Client: My target is a DUF4974 domain-containing protein from Parabacteroides: MVFDNDCLADILISMEGRYNMDIECPRQFAASTRLSFTIRQESIEEVMEAMSLIAPIRYEIKKNKVYITPRK
The starting binder is a nanobody: QVQLVESGGGSVQAGGSLRLSCAASGNTVRFAAMGWFRQGPGKEREGVASILIIDGSPYYTDSVKGRFTISQDNAKNTIYLQMNSLKPEDTAMYFCAGVAADGDDTKTASLNLYWGRGTQVTVSS

The predicted pose of the binder on its target:
Amino acid sequence: MVFDNDCLADILISMEGRYNMDIECPRQFAASTRLSFTIRQESIEEVMEAMSLIAPIRYEIKKNKVYITPRK
Amino acid sequence: QVQLVESGGGSVQAGGSLRLSCAASGNTVRFAAMGWFRQGPGKEREGVASILIIDGSPYYTDSVKGRFTISQDNAKNTIYLQMNSLKPEDTAMYFCAGVAADGDDTKTASLNLYWGRGTQVTVSS
């Protein structure tokens, strides 16, 4: 999966389909945040760790859900 | 082949300071971002600080803001974490991590995570 200046909202929808997970993120933050990156064979945990280095987010993974919140 | 090598860990008393370094060797990987994670006893690994390589923009977790400073030396492919006013709750294994840039453009990340082996930080009261 390749994202090129895509909004986080669309990125998270694609990730939900790929990982069969429910991903929660504040709506306005997801719509206003844009990222460029590539997912190849990374697990959901690896992707979330990497995303926290390139974007101002916190995350928590519980069962089959991911909770994303912005960092201040 | 790229290796991330941490240094600067150790034991200090509360209120003390430590400076961690993480050098990237191997020369063939450009990073979009680098940073530090930590894992304390019985806890999940958490992000501590990160820096965008292209412009030096730092991000911090709330519990370290104002006490820790991340910085970079691009000439040496090295990042630093200056840790001041250390508390016993900062005790953890600290891991350097990096996200590779996709192609020649450091704005685009390939989510290939590179990890160091970790360095122990212990803060006694």
């Amino acid at each position: 999966m390749v994202f090129d200046n895509d909004c986080l909202a669309d990125i998270l929808i694609s990730m939900e389909g790929r990982y069969n997970m429910d991903i929660e993120c504040p709506r306005q933050f997801a719509a206003s945040t844009r990222l460029s990156f590539t997912i190849r064979q990374e697990s959901i945990e690896e992707v979330m760790e990497a995303m926290s280095l390139i974007a101002p987010i916190r995350y928590e993974i519980k069962k089959n859900k991911v909770y994303i919140t912005p960092r201040k | 082949q790229v290796q991330l090598v941490e240094s600067g860990g150790g034991s200090v008393q509360a209120g003390g300071s430590l400076r961690l370094s993480c050098a990237a060797s191997g020369n063939t990987v450009r990073f979009a971002a680098m940073g530090w994670f930590r894992q304390g006893p019985g806890k999940e690994r958490e992000g501590v600080a990160s820096i965008l390589i292209i412009d030096g923009s730092p991000y911090y977790t709330d519990s370290v803001k104002g006490r820790f400073t991340i910085s970079q030396d691009n000439a040496k492919n090295t990042i630093y974490l200056q840790m001041n006013s250390l508390k016993p709750e900062d005790t953890a294994m600290y891991f350097c991590a990096g996200v590779a840039a996709d192609g020649d453009d450091t704005k685009t990340a390939s989510l290939n995570l590179y990890w160091g082996r970790g360095t122990q930080v212990t803060v006694s009261s």
How does it sit?

Consultant: All structures and effects on binding here come from prediction, with no laboratory measurement behind them. Numbering runs sequentially along each chain, without an antibody scheme.

The binder's CDR3 forms backbone hydrogen bonds with a target strand at Ser36 and Thr38. Beside that strand, a target helix presents Ala50, Leu53 and Ile54 to the binder's loops and framework. Binder Arg45 and Asp62 form salt bridges with target Glu49 and Arg58, respectively. This design is our first reference, and each trial swaps binder residues in the best design so far.

Client: If Thr108Ile were made, would predicted binding suffer?

Consultant: No, it would hold steady. Thr108 in CDR3 only grazes target Ser36 and Phe37, whereas isoleucine rests against target Phe37 and Ile54. The extra hydrophobic contact brings no clear benefit, so the reference stays.

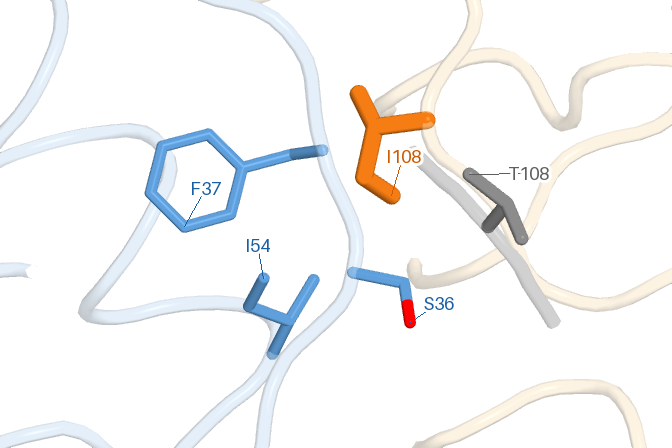
Thr108Ile near target Ser36, Phe37 and Ile54, with the old side chain gray, the new one orange and the target's residues blue. Each close-up shows one of several predicted models, with close polar atoms joined by dashes; some don't hold up in repeat predictions, and the text doesn't count them.

Client: Is Leu111Met a predicted improvement or a regression?

Consultant: An improvement, and it becomes the reference. Both side chains lie in a pocket lined by target Phe37, Glu42, Val47 and Ala50, although a backbone hydrogen bond to target Thr38 drops out of this model. With the same neighbors, the flexible, unbranched methionine may simply fit better.

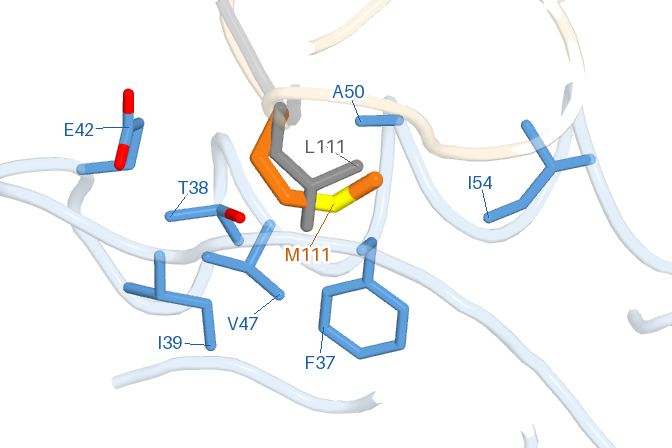
Leu111Met among target Phe37, Glu42, Val47 and Ala50.

Client: True or false: Leu52Tyr, Tyr59Ile and Ser110His together change predicted binding very little.

Consultant: False; it improves, and all three carry forward. In CDR2, Tyr52 keeps leucine's contact with target Ile54 and adds a hydrogen bond to its backbone. Ile59 covers target Ala55 and Pro56 as tyrosine did, but also reaches Ile54. In CDR3, Ser110 hardly touched the target, while histidine leans on its Arg40 and hydrogen-bonds to its Glu42. Any of these could contribute.

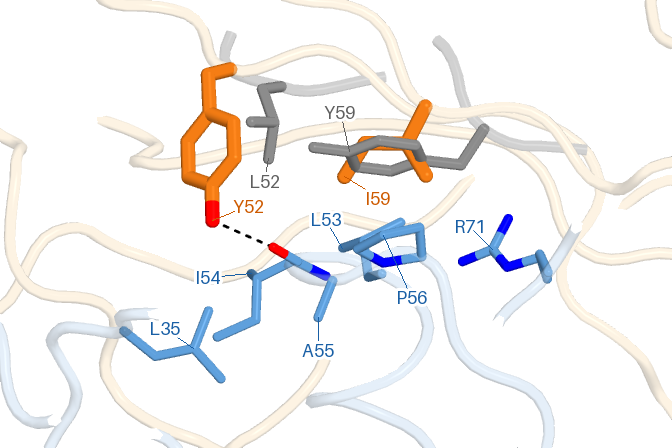
Tyr59Ile and Leu52Tyr near target Ile54, Ala55 and Pro56.

Client: Does Gly98Phe with Met111Leu improve or worsen modelled binding?

Consultant: It worsens it greatly, so the reference stays. Gly98 sits just within reach of target Leu53, yet phenylalanine finds no stable partner. Leu111 lacks the contacts methionine now makes with target Met51 and Ile54, and binder Tyr52 and His110 lose their hydrogen bonds. The ring may distort the base of CDR3, but the two swaps cannot be separated.

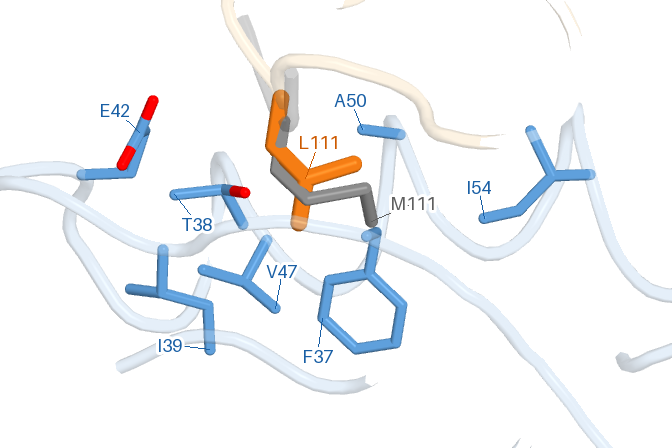
Met111Leu among target Phe37, Val47, Ala50 and Ile54.

Client: Classify the predicted effect of Gly35Asn, Ser50Gly and Ala109Tyr together: enhancing, neutral or detrimental?

Consultant: Severely detrimental, with no reliable placement of the binder, and none is kept. In the reference, Gly35 of CDR1 lies close to target Leu53, Ser50 of CDR2 hydrogen-bonds to that residue's backbone, and Ala109 pairs with the target strand. Removing the hydroxyl or crowding either small residue's site could be responsible.

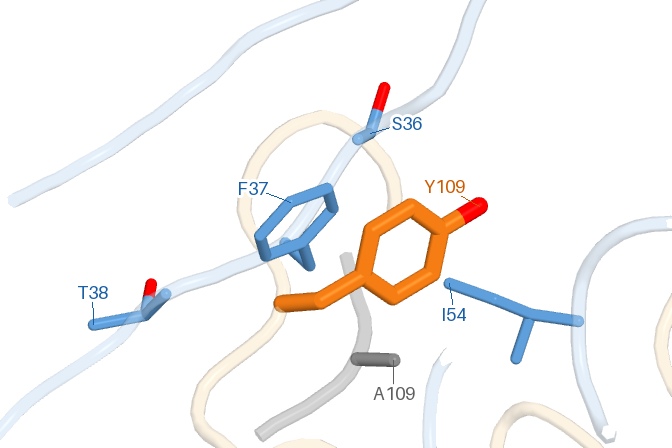
Ala109Tyr laid onto the earlier design's pose, near target Ser36, Phe37 and Thr38.

Client: Do Thr106Asp and His110Ser push expected affinity up or down?

Consultant: Up, making this the reference. Position 106 in CDR3 has no lasting target contact either way, and returning to Ser110 gives up histidine's contacts with target Arg40 and Glu42. Binder Met111 picks up Glu42, but binder Asp105 approaches the like-charged target Asp4. The contacts don't explain the gain, though His110 is evidently dispensable.

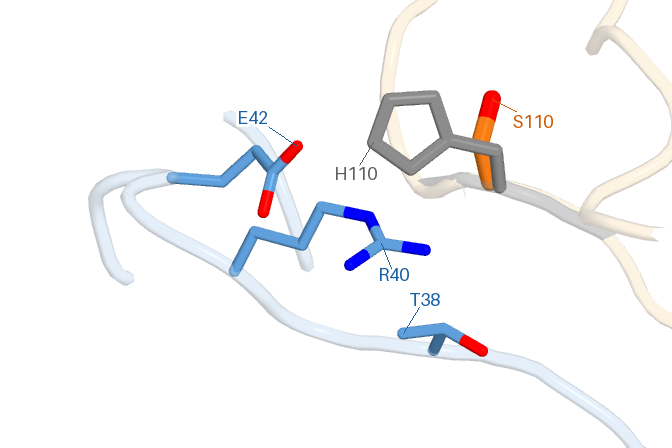
His110Ser near target Thr38, Arg40 and Glu42.

Client: Would predicted binding suffer with Ile59Tyr?

Consultant: Yes, badly, so isoleucine stays. It rests on target Ile54, Ala55 and Pro56, whereas the tyrosine variant has no dependable binding position. Tyr59 was accommodated in the starting design, so context seems to matter. Perhaps the ring has less room now that binder position 52 is also tyrosine.

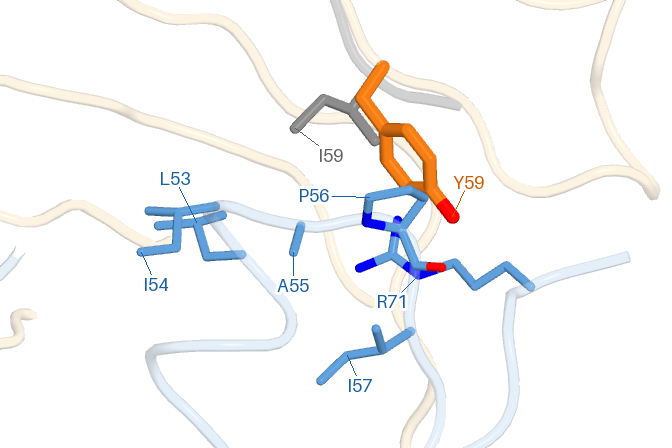
Ile59Tyr laid onto the earlier design's pose, near target Ile54, Ala55 and Pro56.

Client: Is Leu113Tyr an improvement or a regression in the predictions?

Consultant: A large regression, and it is dropped. Leu113 in CDR3 lies along the target helix at Glu49, Ala50 and Leu53. Tyrosine instead touches and hydrogen-bonds to target Ser52, while the salt bridge from binder Glu46 to target Arg58 disappears. A new hydrogen bond apparently cannot replace leucine's fit against the helix.

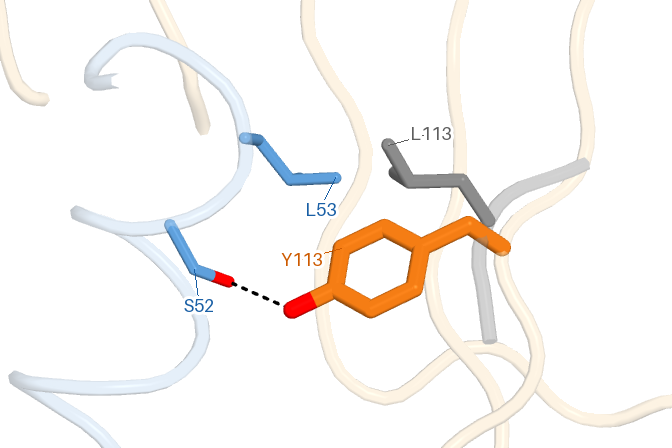
Leu113Tyr near target Ser52 and Leu53, with the old binder laid onto the new pose.

Client: True or false: Ile59Tyr with Val99Leu barely changes modelled binding.

Consultant: False; it deteriorates sharply, no convincing complex forms, and the reference stands. Val99 in CDR3 touches target Leu53, where leucine might be cramped. But Ile59Tyr does comparable damage alone, so this says little about Leu99.

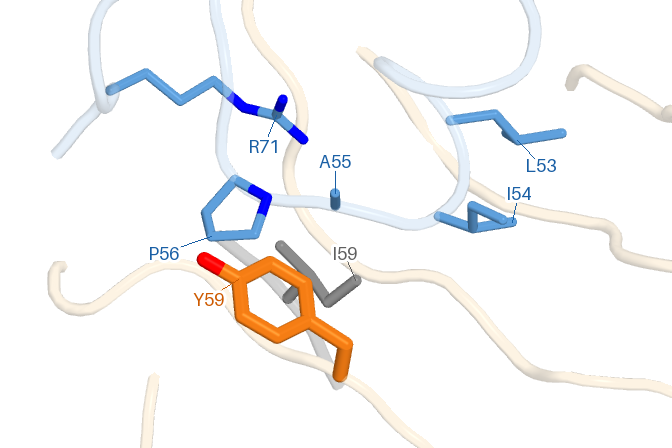
Ile59Tyr near target Ile54, Ala55 and Pro56.

Client: Does Ser50Tyr improve or worsen predicted binding?

Consultant: It worsens it drastically, leaving the binder's position uncertain, so serine stays. Ser50 both touches target Leu53 and hydrogen-bonds to its backbone. Tyrosine has a hydroxyl too, but at the end of a bulky ring, probably too far out to make that bond.

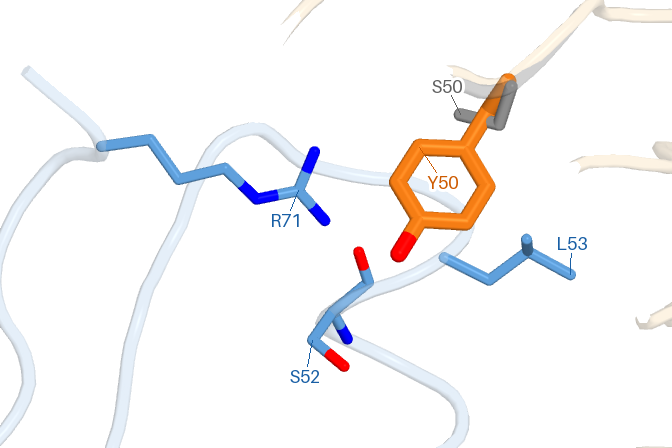
Ser50Tyr laid onto the earlier design's pose, near target Ser52, Leu53 and Arg71.

Client: Is Lys107Tyr predicted to be enhancing, neutral or detrimental?

Consultant: Neutral, and the reference is unchanged. Both side chains merely brush target Ser36, though binder Asp102 loses its contact with target Thr38. This CDR3 position seems peripheral enough to accept either a charge or a ring.

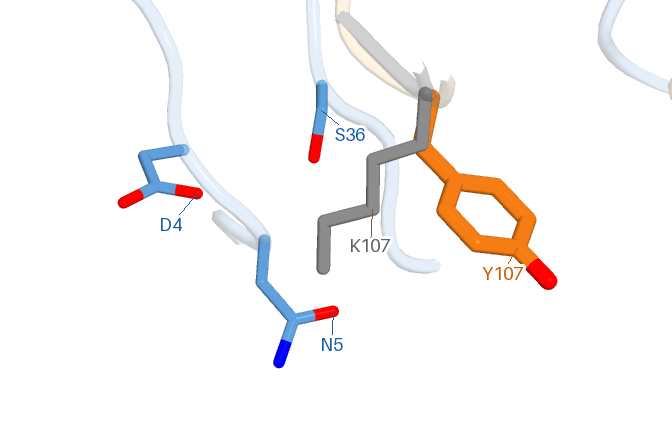
Lys107Tyr near target Asp4, Asn5 and Ser36.

Client: Would Gly35Gln with Leu113Pro push expected affinity up or down?

Consultant: Far down, with no trustworthy arrangement of the pair, so neither is kept. Glutamine adds bulk beside target Leu53. Proline removes the leucine that covers target Glu49, Ala50 and Leu53, and constrains the backbone. Either could be the cause.

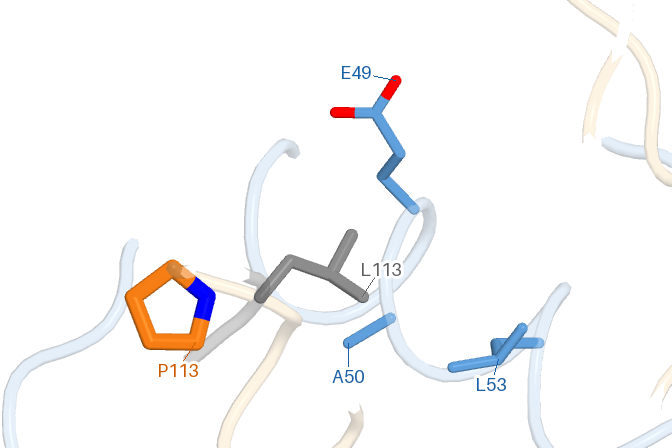
Leu113Pro laid onto the earlier design's pose, near target Glu49, Ala50 and Leu53.

Client: If Gly35Thr were made alone, would modelled binding suffer?

Consultant: Yes, heavily. The binder no longer docks convincingly, so glycine stays. Its light contact with target Leu53 may matter less than the room it leaves, which would also fit the results with asparagine and glutamine here.

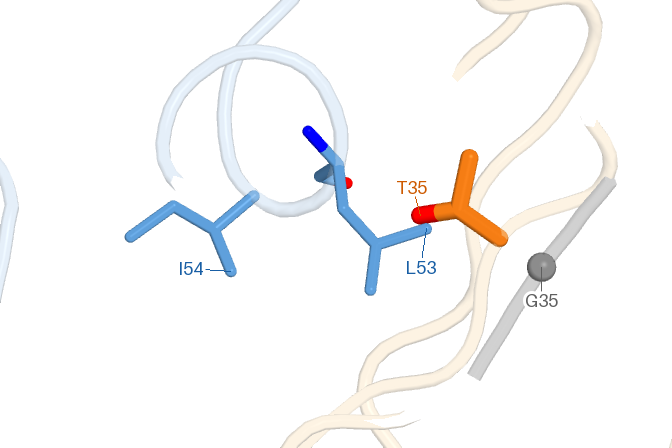
Gly35Thr laid onto the earlier design's pose, near target Leu53 and Ile54.

Client: Is Val99Ser a predicted improvement or a regression?

Consultant: An improvement, and the new reference. Valine presses on target Leu53, while serine scarcely reaches it. Elsewhere, binder Asn112 gains contact with target Glu42, Asp105 is no longer close to target Asp4, and Leu113 loses target Glu49. The smaller residue may let CDR3 settle more comfortably.

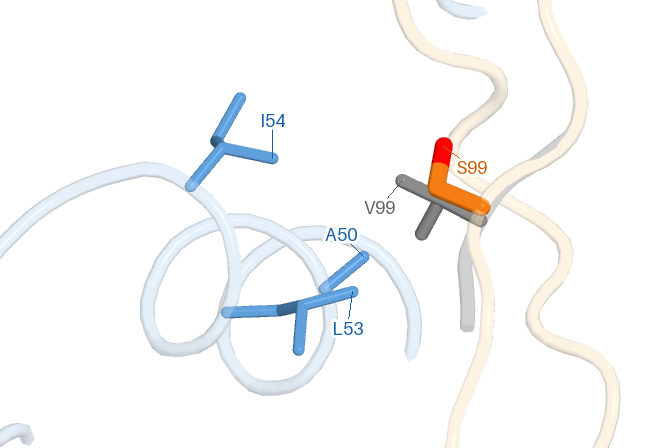
Val99Ser near target Ala50, Leu53 and Ile54.

Client: True or false: Ile59Tyr, Ser99Leu and Asn112Thr together leave predicted binding much the same.

Consultant: False; it falls steeply, without a credible bound structure, and all are discarded. The swaps restore bulk beside target Leu53 and replace the asparagine touching target Glu42. With Tyr59 also present, neither CDR3 change can be judged.

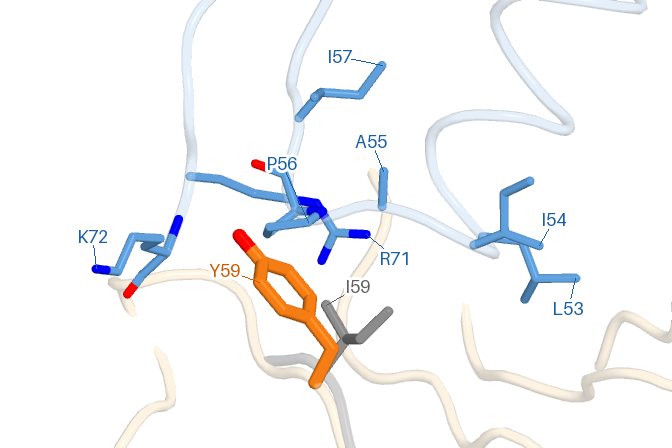
Ile59Tyr laid onto the earlier design's pose, near target Leu53, Ile54 and Pro56.

Client: Does Ala109Val improve or worsen computed binding?

Consultant: It worsens it greatly, so alanine stays. Valine keeps the backbone hydrogen bonds to target Ser36 and Thr38 and the contact with Ile54, and even adds target Phe37. Binder Asp105 moves back near target Asp4. Those contacts hardly explain so large a loss; the branched side chain may strain a snug site.

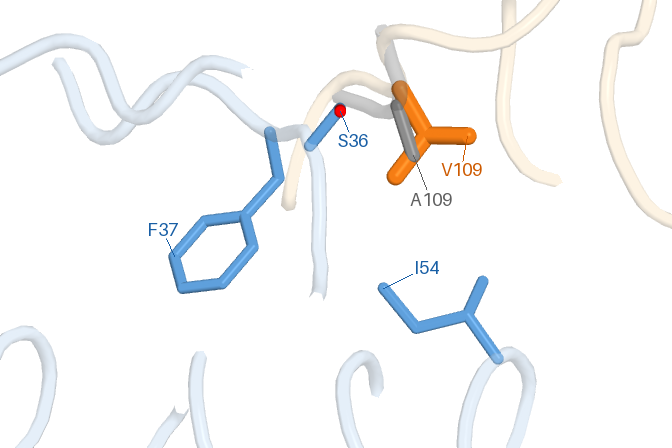
Ala109Val near target Ser36, Phe37 and Ile54.

Client: How would you classify the predicted effect of Ile59Tyr alone, now that Ser99 is in place?

Consultant: Strongly detrimental, and not adopted. Isoleucine's fit on target Ile54, Ala55 and Pro56 again gives way to an unresolved complex. Shrinking position 99 does not rescue the tyrosine.

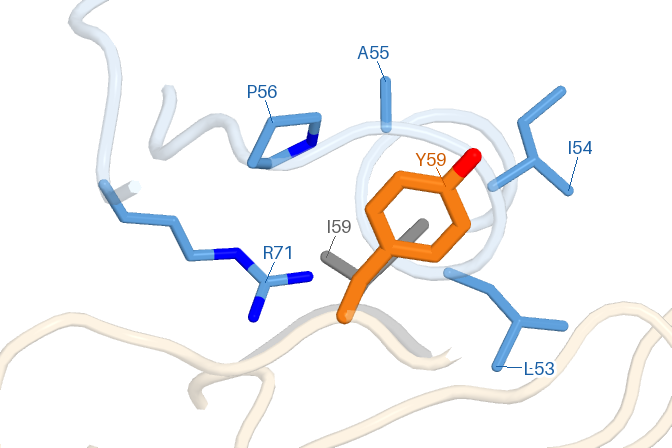
Ile59Tyr laid onto the earlier design's pose, beside target Ile54, Ala55 and Pro56.

Client: Does Ile59Tyr with Thr108Ile push expected affinity up or down?

Consultant: Far down, with no clear docking, so the reference holds. Thr108 now touches target Phe37, and isoleucine there was neutral earlier. Tyr59 is therefore the likelier cause, and Ile108 does not offset it.

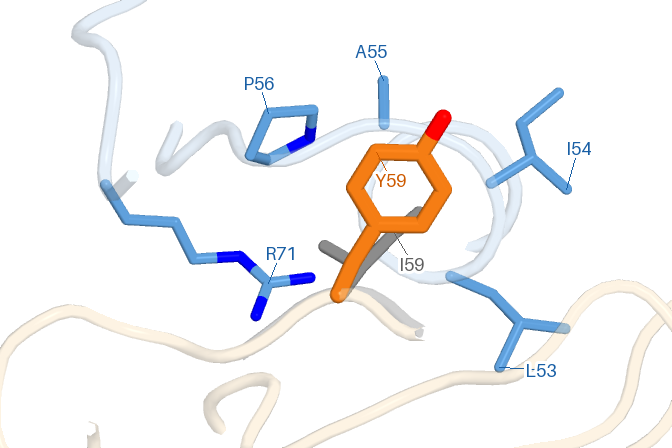
Ile59Tyr laid onto the earlier design's pose, with target Leu53, Ile54 and Pro56.

Client: Would predicted binding suffer with Ile59Tyr and Asp105Asn?

Consultant: Yes, greatly, and again the binder cannot be placed reliably, so neither is kept. Asp105 has no persistent target contact in the reference. Neutralizing it could ease repulsion from target Asp4, but Tyr59 would probably mask any benefit.

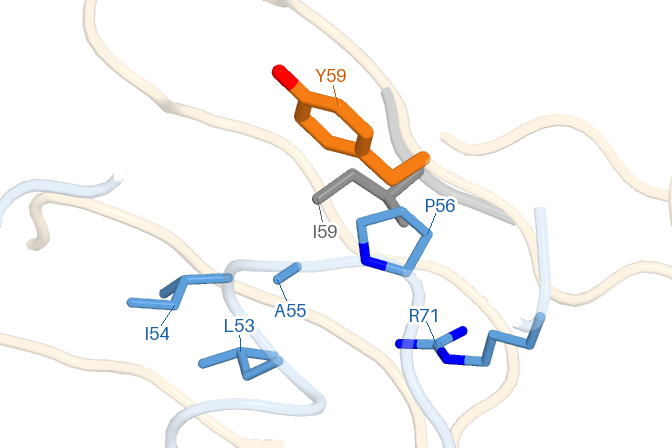
Ile59Tyr laid onto the earlier design's pose, near target Ala55, Pro56 and Arg71.

Client: Which design is best overall?

Consultant: The one carrying Leu52Tyr, Tyr59Ile, Val99Ser, Thr106Asp and Leu111Met. It is predicted to bind far better than the start, with a confidently modelled interface.
Its sequence is: QVQLVESGGGSVQAGGSLRLSCAASGNTVRFAAMGWFRQGPGKEREGVASIYIIDGSPIYTDSVKGRFTISQDNAKNTIYLQMNSLKPEDTAMYFCAGSAADGDDDKTASMNLYWGRGTQVTVSS

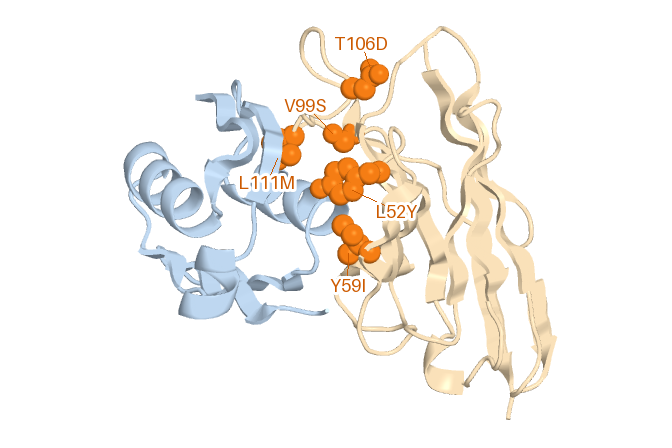
The whole final complex, with the target pale blue, the binder pale orange and the side chains that differ from the start as orange spheres.

Client: What does this target want from a binder?

Consultant: The predictions favor a close hydrophobic fit, supported by hydrogen bonds to the target's backbone. On the binder, that means flexible Met111 in the pocket by target Phe37, Val47 and Ala50, Leu113 against the helix, and small Ala109 paired with the strand. Ile59 suits the patch from target Ile54 to Pro56, alongside Tyr52, which bonds to Ile54's backbone, though tyrosine's own benefit is never isolated.

Around target Leu53, they favor small binder residues: Gly35, Ser99 and the hydrogen-bonding Ser50. Salt bridges from binder Arg45 to target Glu49 and from binder Asp102 to target Arg40 flank the interface, and binder positions 107 and 108 appear more forgiving.

They argue against enlarging binder positions 35, 50 or 109, and against tyrosine at 113 or, in this setting, at 59. An added contact alone is a poor reason to keep a swap.